A minibinder against a TlpA family protein disulfide reductase

A tryptophan, set in a loop just ahead of two closely spaced cysteines, was the landmark of the site studied here. It belonged to the target, a TlpA family protein disulfide reductase from a Gammaproteobacteria bacterium, and the binder was a helical protein of 88 residues.

Target sequence: MARLLFVLLLAWGGAGSAVAANLPPHWQLGYPDLDGQTRTLSQWQGRIVAVNFWATWCPPCLREIPEFVEFQAAHEGELQIVGIGMDDADKLANVARTLNINYPILVSDPRQNLGLLSEWGNNRGVVPYTVFFDADGEMRIKHRGPLDRETLESYFAELQSPRKR

Starting binder sequence: DNEESRKYIESYIEKARLHLKVMQEYKDETGTDDKEEMARYAAEKLKDIMGSSFAYELAIIVVQDEDFDLDKPEEFLEKLKEVLEEMQ

Backbone model:
């Protein structure tokens, strides 16, 4: 325990500014949550992170959400799903309540950022779209279209292994 | 579920066609060649008809498409339809 904290302290202690500089570029982007508070992915550093882009008018987005809710519960502590909703915050909040979404929902106003999906590697611009980062913060998987449980489990198993060269 | 998906894609493409039409009208009126300017205008004009977030989603798709050519709208719409079909 102390040796792991010592290694983390050395990484942080010798590089307090470098810790911020070592974060993946996407993890430095801030988005408001449903309460209007700005959040970044850095708070989930050390987990596998799945960033899901969606909208309330998107039926395939809505159809996959129940599976995300179950998957999040099954992998608590090892994986964090984060939704980035490209819609009005009140509409996103209604869906989150109705579907019992158990993971954070962040908001990106599409009027303010027409480049959002391209910034995340989706030049097609269609949702749903999910990006997976491994525990080291490396973007490993970019998935266009809805996800099912089998594919989610396959990706999770892949991401638990060290990044392949 | 194929019928629901077909209706969704058909509606999506009809709204995209309207978006491109409004972009063309703006280009004809102003003479602009700025794709983002045209796409933002169309989204703002159409937001009350199709919803603001969806109207701006169409603007995102247009702006991000490096091969977009307003003089070939059916090529864009067919490409978009194929993407939507792959994602169902």
């Amino acid at each position: 325990m102390a040796r792991l904290l010592f290694v983390l302290l050395l990484a942080w202690g010798g590089a307090g500014s470098a810790v911020a500089a070592n974060l993946p570029p996407h993890w430095q982007l801030g988005y408001p949550d449903l309460d209007g508070q700005t959040r970044t992915l850095s708070q989930w550093q050390g987990r596998i992170v799945a960033v899901n882009f969606w909208a309330t008018w998107c039926p395939p987005c809505l159809r996959e959400i129940p599976e995300f809710v179950e998957f999040q519960a099954a992998h608590e502590g090892e994986l964090q799903i984060v939704g980035i909703g490209m819609d009005d915050a009140d509409k996103l909040a209604n869906v989150a309540r109705t579907l019992n979404i158990n993971y954070p929902i962040l908001v990106s106003d599409p009027r303010q950022n027409l480049g959002l999906l391209s910034e995340w590697g989706n030049n097609r611009g269609v949702v749903p779209y999910t990006v997976f980062f491994d525990a080291d913060g490396e973007m490993r998987i970019k998935h266009r279209g809805p996800l099912d449980r089998e594919t989610l489990e396959s990706y999770f198993a892949e991401l638990q292994s060290p990044r392949k060269r | 579920d194929n019928e629901e998906s077909r209706k969704y894609i058909e509606s999506y493409i009809e709204k995209a066609r309207l978006h491109l039409k409004v972009m063309q009208e703006y280009k004809d009126e102003t003479g602009t060649d700025d794709k983002e300017e045209m796409a933002r205008y169309a989204a703002e004009k159409l937001k009350d008809i199709m919803g603001s977030s969806f109207a701006y989603e169409l603007a995102i798709i247009v702006v991000q498409d490096e091969d977009f050519d307003l003089d070939k709208p059916e090529e864009f719409l067919e490409k978009l339809k194929e993407v939507l079909e792959e994602m169902q």

All structures and effects described here came from computational prediction, and none was measured. Each mutant was built on and compared with the best design so far, called the reference.

At the start, the binder's third helix ran past target W57, P110, R111 and L114. Its first helix met target P59, P60 and R63, its second reached target R111 and L114, and its fourth lay against the target loop around V126.

When I60Y was introduced into the reference, predicted binding was weakened. The isoleucine, in the third helix, had rested on target P110 and L114, whereas tyrosine kept only L114. Binder Q64 also lost its hydrogen bonds to the backbone of target S118 and N122, suggesting that the rigid ring disturbed the fit one turn along the helix.

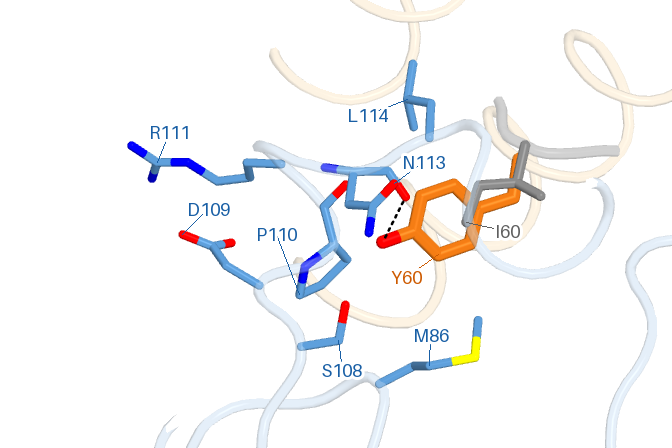
I60Y near target P110 and L114, with the old side chain gray, the new one orange and target residues blue. Each close-up shows one of several predicted models, with close polar atoms joined by dashes; the text goes by what most predictions agree on, which may be fewer bonds.

The edit Q64E was a large setback for predicted binding. Glutamine, further along the third helix, had lain against target L117 and S118 and hydrogen-bonded to the backbone of S118 and N122. The mutant could not be placed with confidence. Glutamate has nearly the same shape but cannot donate a hydrogen bond, and its charge was probably unwelcome near backbone carbonyls.

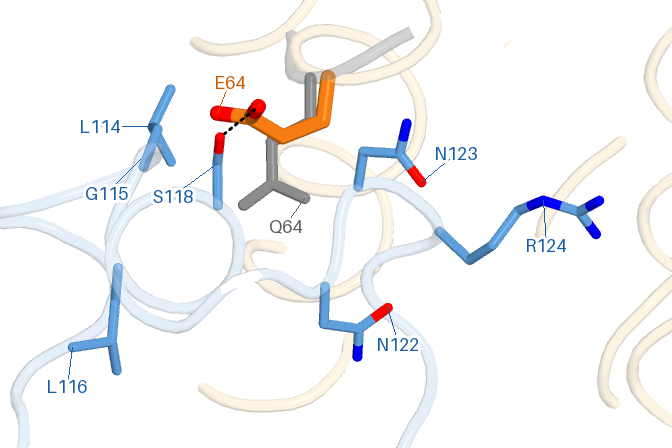
Q64E near target S118 and N122.

With E4N applied, the hold on the target was expected to weaken. Glutamate in the first helix had formed a salt bridge with target R63. The shorter, neutral asparagine found no lasting partner, so the lost charge pair was the likely cost.

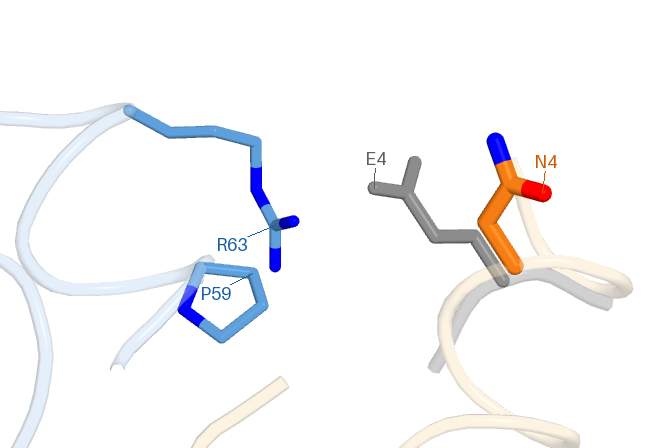
E4N near target P59 and R63.

The binder carrying S53D fell far short of the reference in predicted binding. This third-helix serine had sat against target D87 and hydrogen-bonded to both it and target W57. No reliable arrangement emerged with aspartate, which would plausibly be repelled by target D87 and D88.

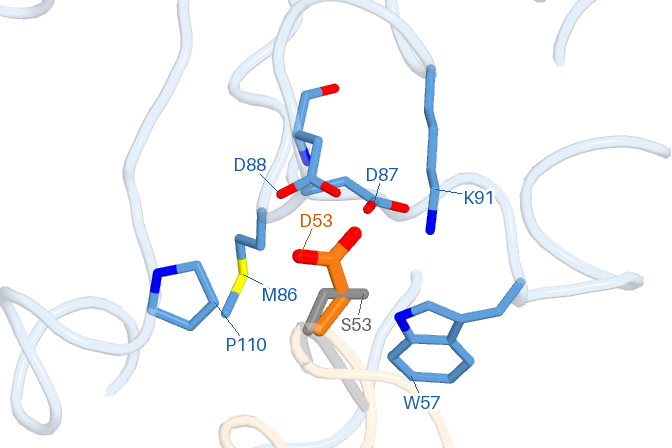
S53D, overlaid on the earlier design's pose, near target W57, D87 and D88.

Carrying D1N+Q64E, the binder was severely impaired in modelled binding. Its N-terminal aspartate had made no stable contact, while Q64 had supplied the backbone hydrogen bonds. The complex was again uncertain, and Q64E alone had already been enough to produce such a loss.

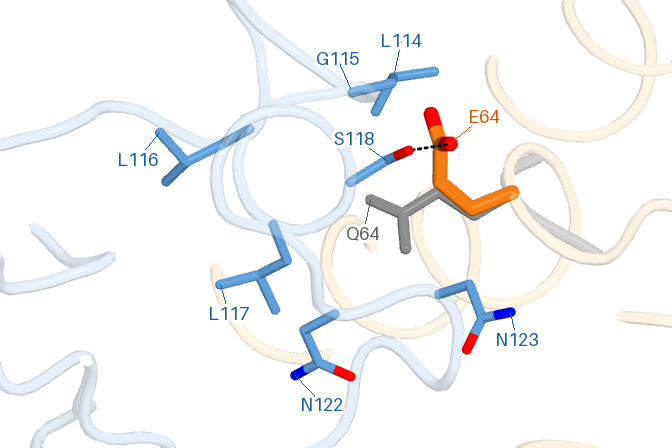
Q64E, from the mutant D1N+Q64E, near target L117, S118 and N122.

When Y8F was introduced, computed binding declined. Tyrosine in the first helix had covered target P59 and P60, but phenylalanine reached only P59. Aromatic rings stack well on prolines, and the hydroxyl may have extended or positioned this ring to cover both.

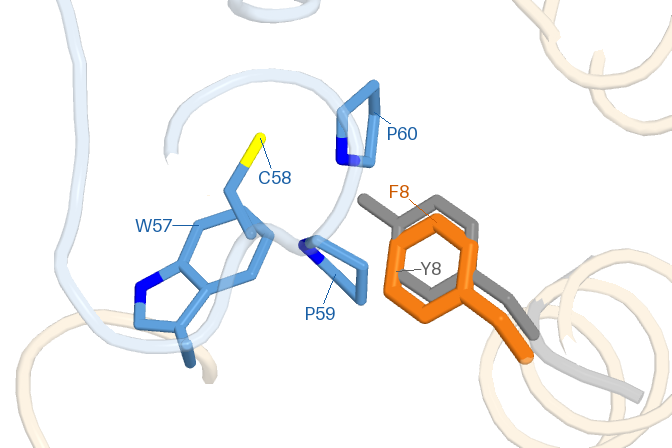
Y8F near target P59 and P60.

The pair Y8V+L84F was a major setback for predicted binding and left the binder without a dependable placement. Valine removed the ring that had covered the target prolines, while phenylalanine enlarged a fourth-helix leucine that had rested on target V126. Either could have been responsible.

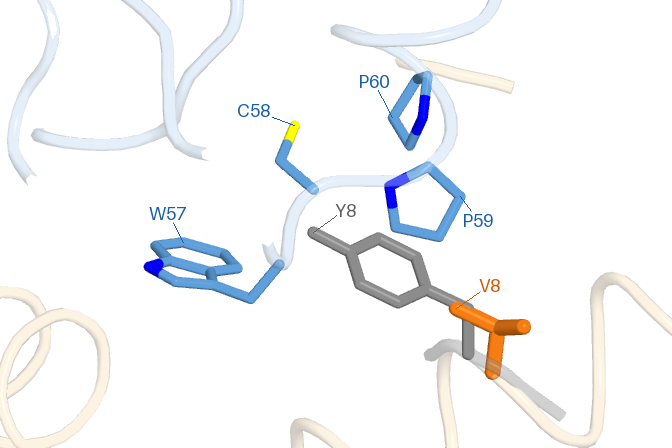
Y8V, overlaid on the earlier design's pose, near target P59 and P60.

With S52E+V83A applied, binding was expected to strengthen. Serine in the third helix had only grazed target R111, whereas glutamate lay against it and formed a salt bridge, despite the like charge of target D88 nearby. In the fourth helix, alanine only brushed target R124 and V126, on which valine had rested, and binder V63 gained contact with target L114. The salt bridge was an attractive explanation, but neither edit was tested alone. Both were carried forward in the new reference.

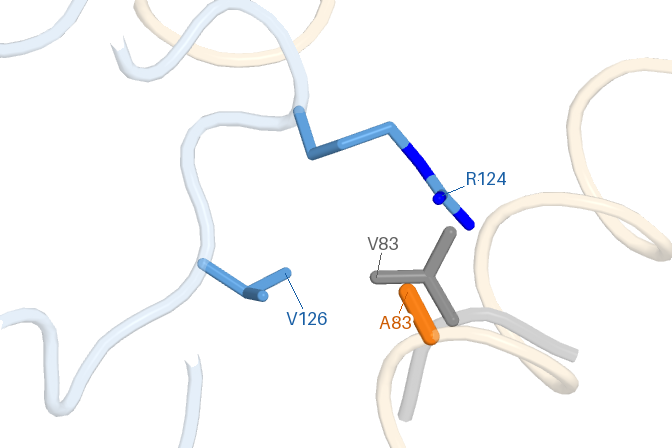
V83A near target R124 and V126.

The binder carrying R40Q+E86Q performed far below the reference in predicted binding. Arginine in the second helix had hydrogen-bonded to the backbone of target R111 and leaned on target L114, and glutamate in the fourth had paired with target R144. Glutamine shortened the first side chain and neutralized both. No trustworthy complex resulted, and the two effects could not be separated.

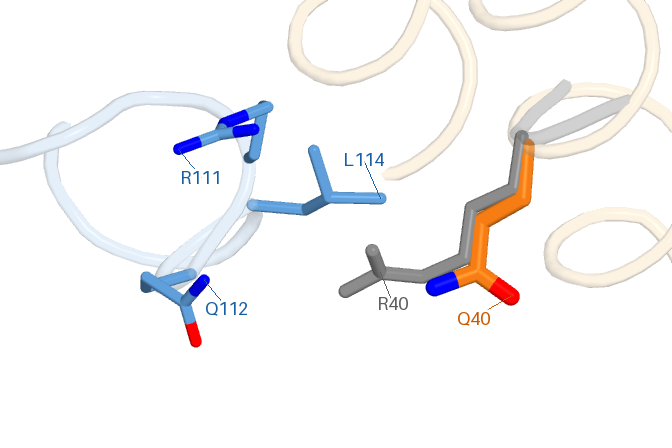
R40Q, overlaid on the earlier design's pose, near target R111 and L114.

Carrying E57D, the binder was greatly impaired in computed binding. Its third-helix glutamate had lain against target W57, but with aspartate the binding mode was uncertain. The shorter side chain probably offered the tryptophan less surface while holding a charge in largely nonpolar surroundings.

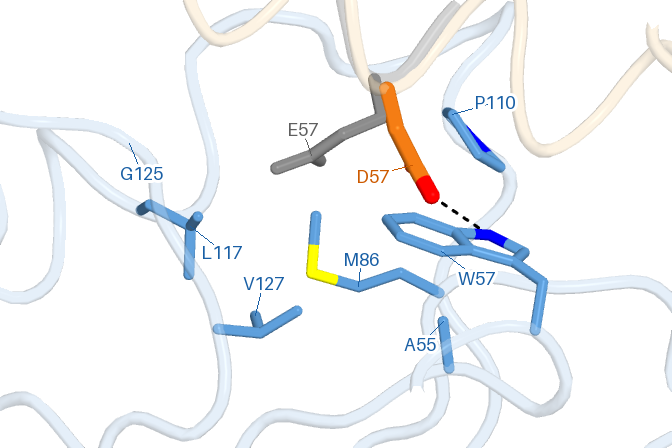
E57D near target W57, M86 and V127.

When S53N+M87L was introduced, predicted binding was sharply weakened. Asparagine kept the hydrogen bond to target D87, exchanged the one to W57 for one to D88, and touched target P110. In the fourth helix, leucine kept methionine's contacts with target V126 and G145 but traded V127 and P128 for R144. Binder E52 no longer sat close to target D88. Losing the tryptophan bond or methionine's reach may have outweighed that relief, although neither edit was isolated.

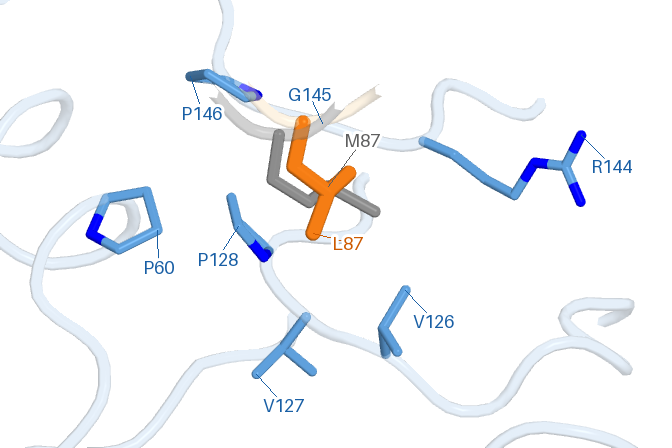
M87L near target V126, V127, P128 and R144.

The combination L84F+Q88N was a severe setback for modelled binding. Phenylalanine touched target V126 as leucine had, and the binder's last residue stayed free of the target in either form. Binder A59 and V63, however, lost contact with target L114. The larger ring may have shifted the helices, but the local contacts did not explain so large a loss.

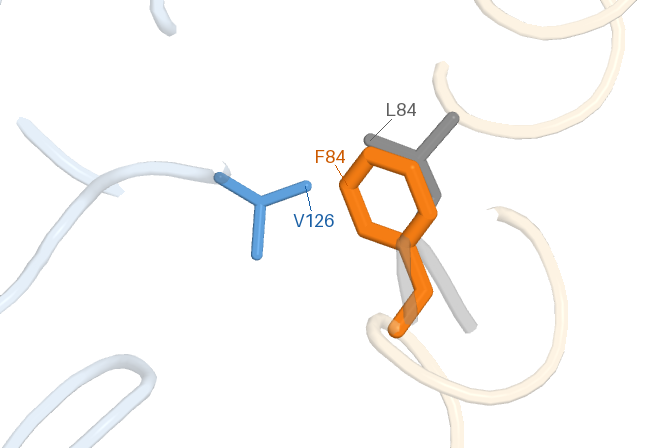
L84F near target V126.

With Y56F+I60F applied, binding was expected to weaken greatly. In the third helix, F56 kept tyrosine's contacts with target P110 and R111, while F60 left P110 and spread over target L114 to L117 and G125. Binder A59 and V63 lost target L114, binder Q64 exchanged its backbone bond to target S118 for one to R124, and binder K47 approached the like charge of target R111. The disruption recalled I60Y, although a role for Y56F could not be excluded.

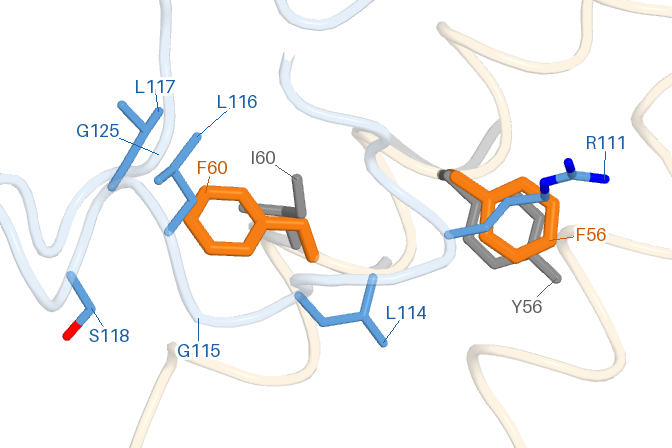
Y56F+I60F near target R111, L114, L117 and G125.

The binder carrying A83Q underperformed the reference in predicted binding. Alanine had lightly touched target R124 and V126, whereas glutamine rested on R124 alone. A longer polar side chain apparently suited this spot less well than a small nonpolar one.

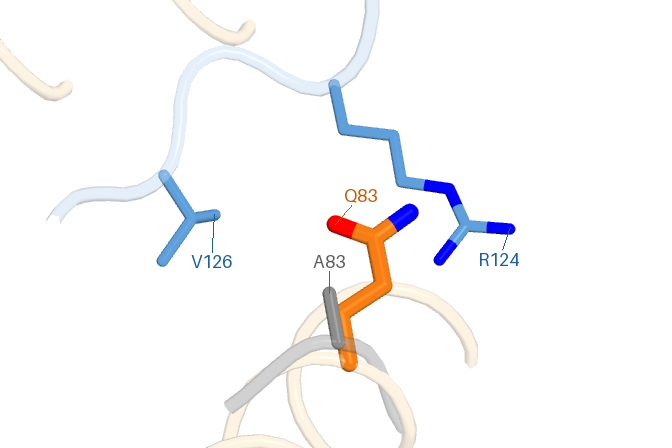
A83Q near target R124 and V126.

Carrying I60M, the binder was improved in computed binding. Methionine gave up isoleucine's contact with target P110, kept L114 and reached target M86 and L117, although binder V63 lost touch with target L114. An unbranched, flexible side chain could probably follow this hydrophobic surface in a way that the aromatic rings could not. The edit joined the reference.

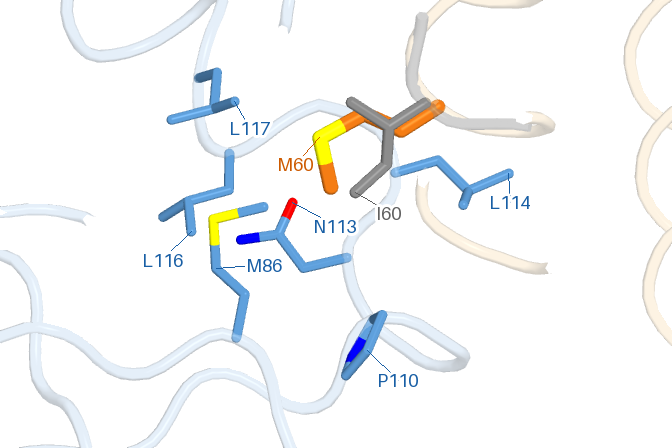
I60M near target M86, L114 and L117.

When Y56W was introduced, predicted binding was reduced. Tryptophan retained tyrosine's contacts with target P110 and R111 and added L114, and binder Y12 came to rest on target W57. These added contacts did not account for the decline.

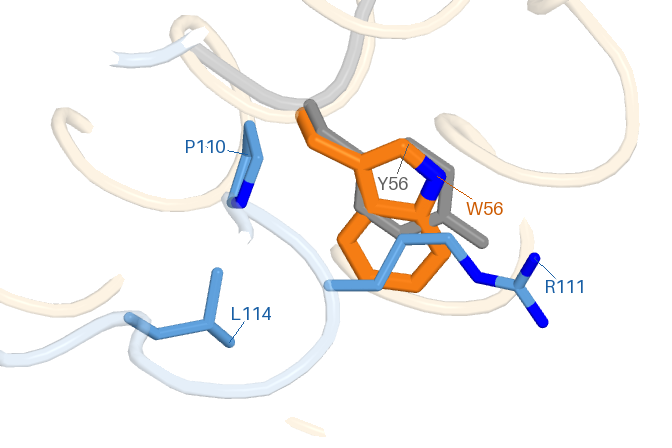
Y56W near target P110, R111 and L114.

The edit E57H was an improvement for modelled binding. Glutamate had rested only on target W57, whereas histidine also met target M86 and V127 and hydrogen-bonded to the backbone of target G125. A largely neutral ring able to donate a hydrogen bond seemed to suit this recess better than either acid. Although binder E86 lost a salt bridge with target R124, the mutant became the reference.

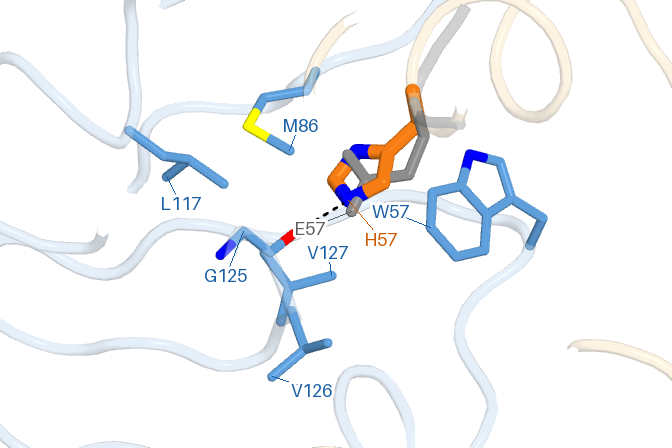
E57H near target W57, M86, G125 and V127.

With A59L+L84R applied, binding was expected to weaken. Leucine in the third helix settled on target L114, which alanine had only skimmed. Arginine kept the contact with target V126 and added hydrogen bonds to the backbone of target R124 and G125. However, binder R40 lost its hold on target R111 and L114, and binder H57 lost target M86. The new contacts may have displaced more useful ones, though neither edit could be singled out.

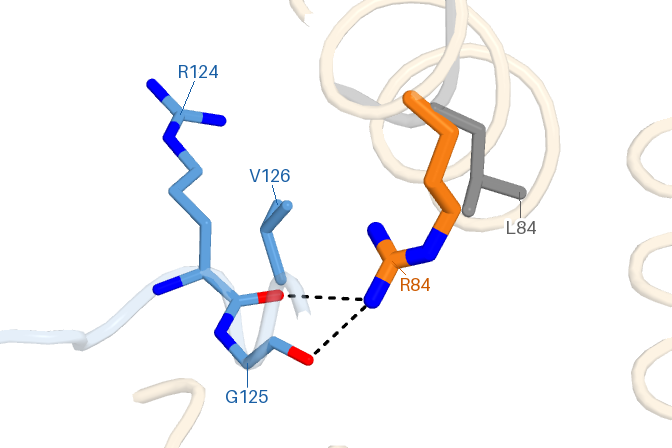
L84R near target R124, G125 and V126.

The best design overall carried S52E+E57H+I60M+V83A. Its interface was modelled with confidence, and it was predicted to bind far better than the starting design.

Final binder sequence: DNEESRKYIESYIEKARLHLKVMQEYKDETGTDDKEEMARYAAEKLKDIMGESFAYHLAMIVVQDEDFDLDKPEEFLEKLKEALEEMQ

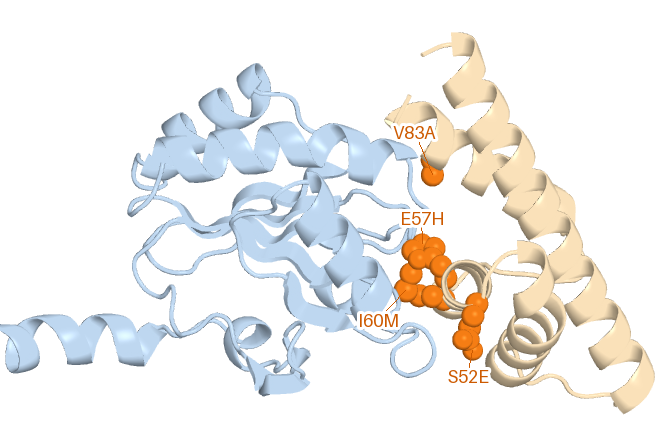
The whole final complex, with the target pale blue, the binder pale orange and side chains that differ from the start as orange spheres.

The predictions favored an interface carried by the binder's third helix. It did best with a small hydroxyl at position 53 for target W57 and D87, tyrosine at 56 over target P110 and R111, and histidine at 57 between target W57 and the G125 backbone. Position 60 called for a flexible hydrophobe against target L114 and L117, and position 64 for a neutral amide facing the backbone of target S118 and N122.

Around this core, the predictions favored binder Y8 on the target prolines and E4 near target R63, although that salt bridge was absent from the final model. Support for glutamate at 52, alanine at 83, and keeping R40, L84, E86 and M87 came mainly from paired edits and was less direct. The choices to avoid were acids at binder positions 53 and 64, aspartate at 57, aromatic rings at 60, tryptophan at 56 and glutamine at 83. Added contacts alone were no guarantee of better predicted binding, particularly when established hydrogen bonds were lost.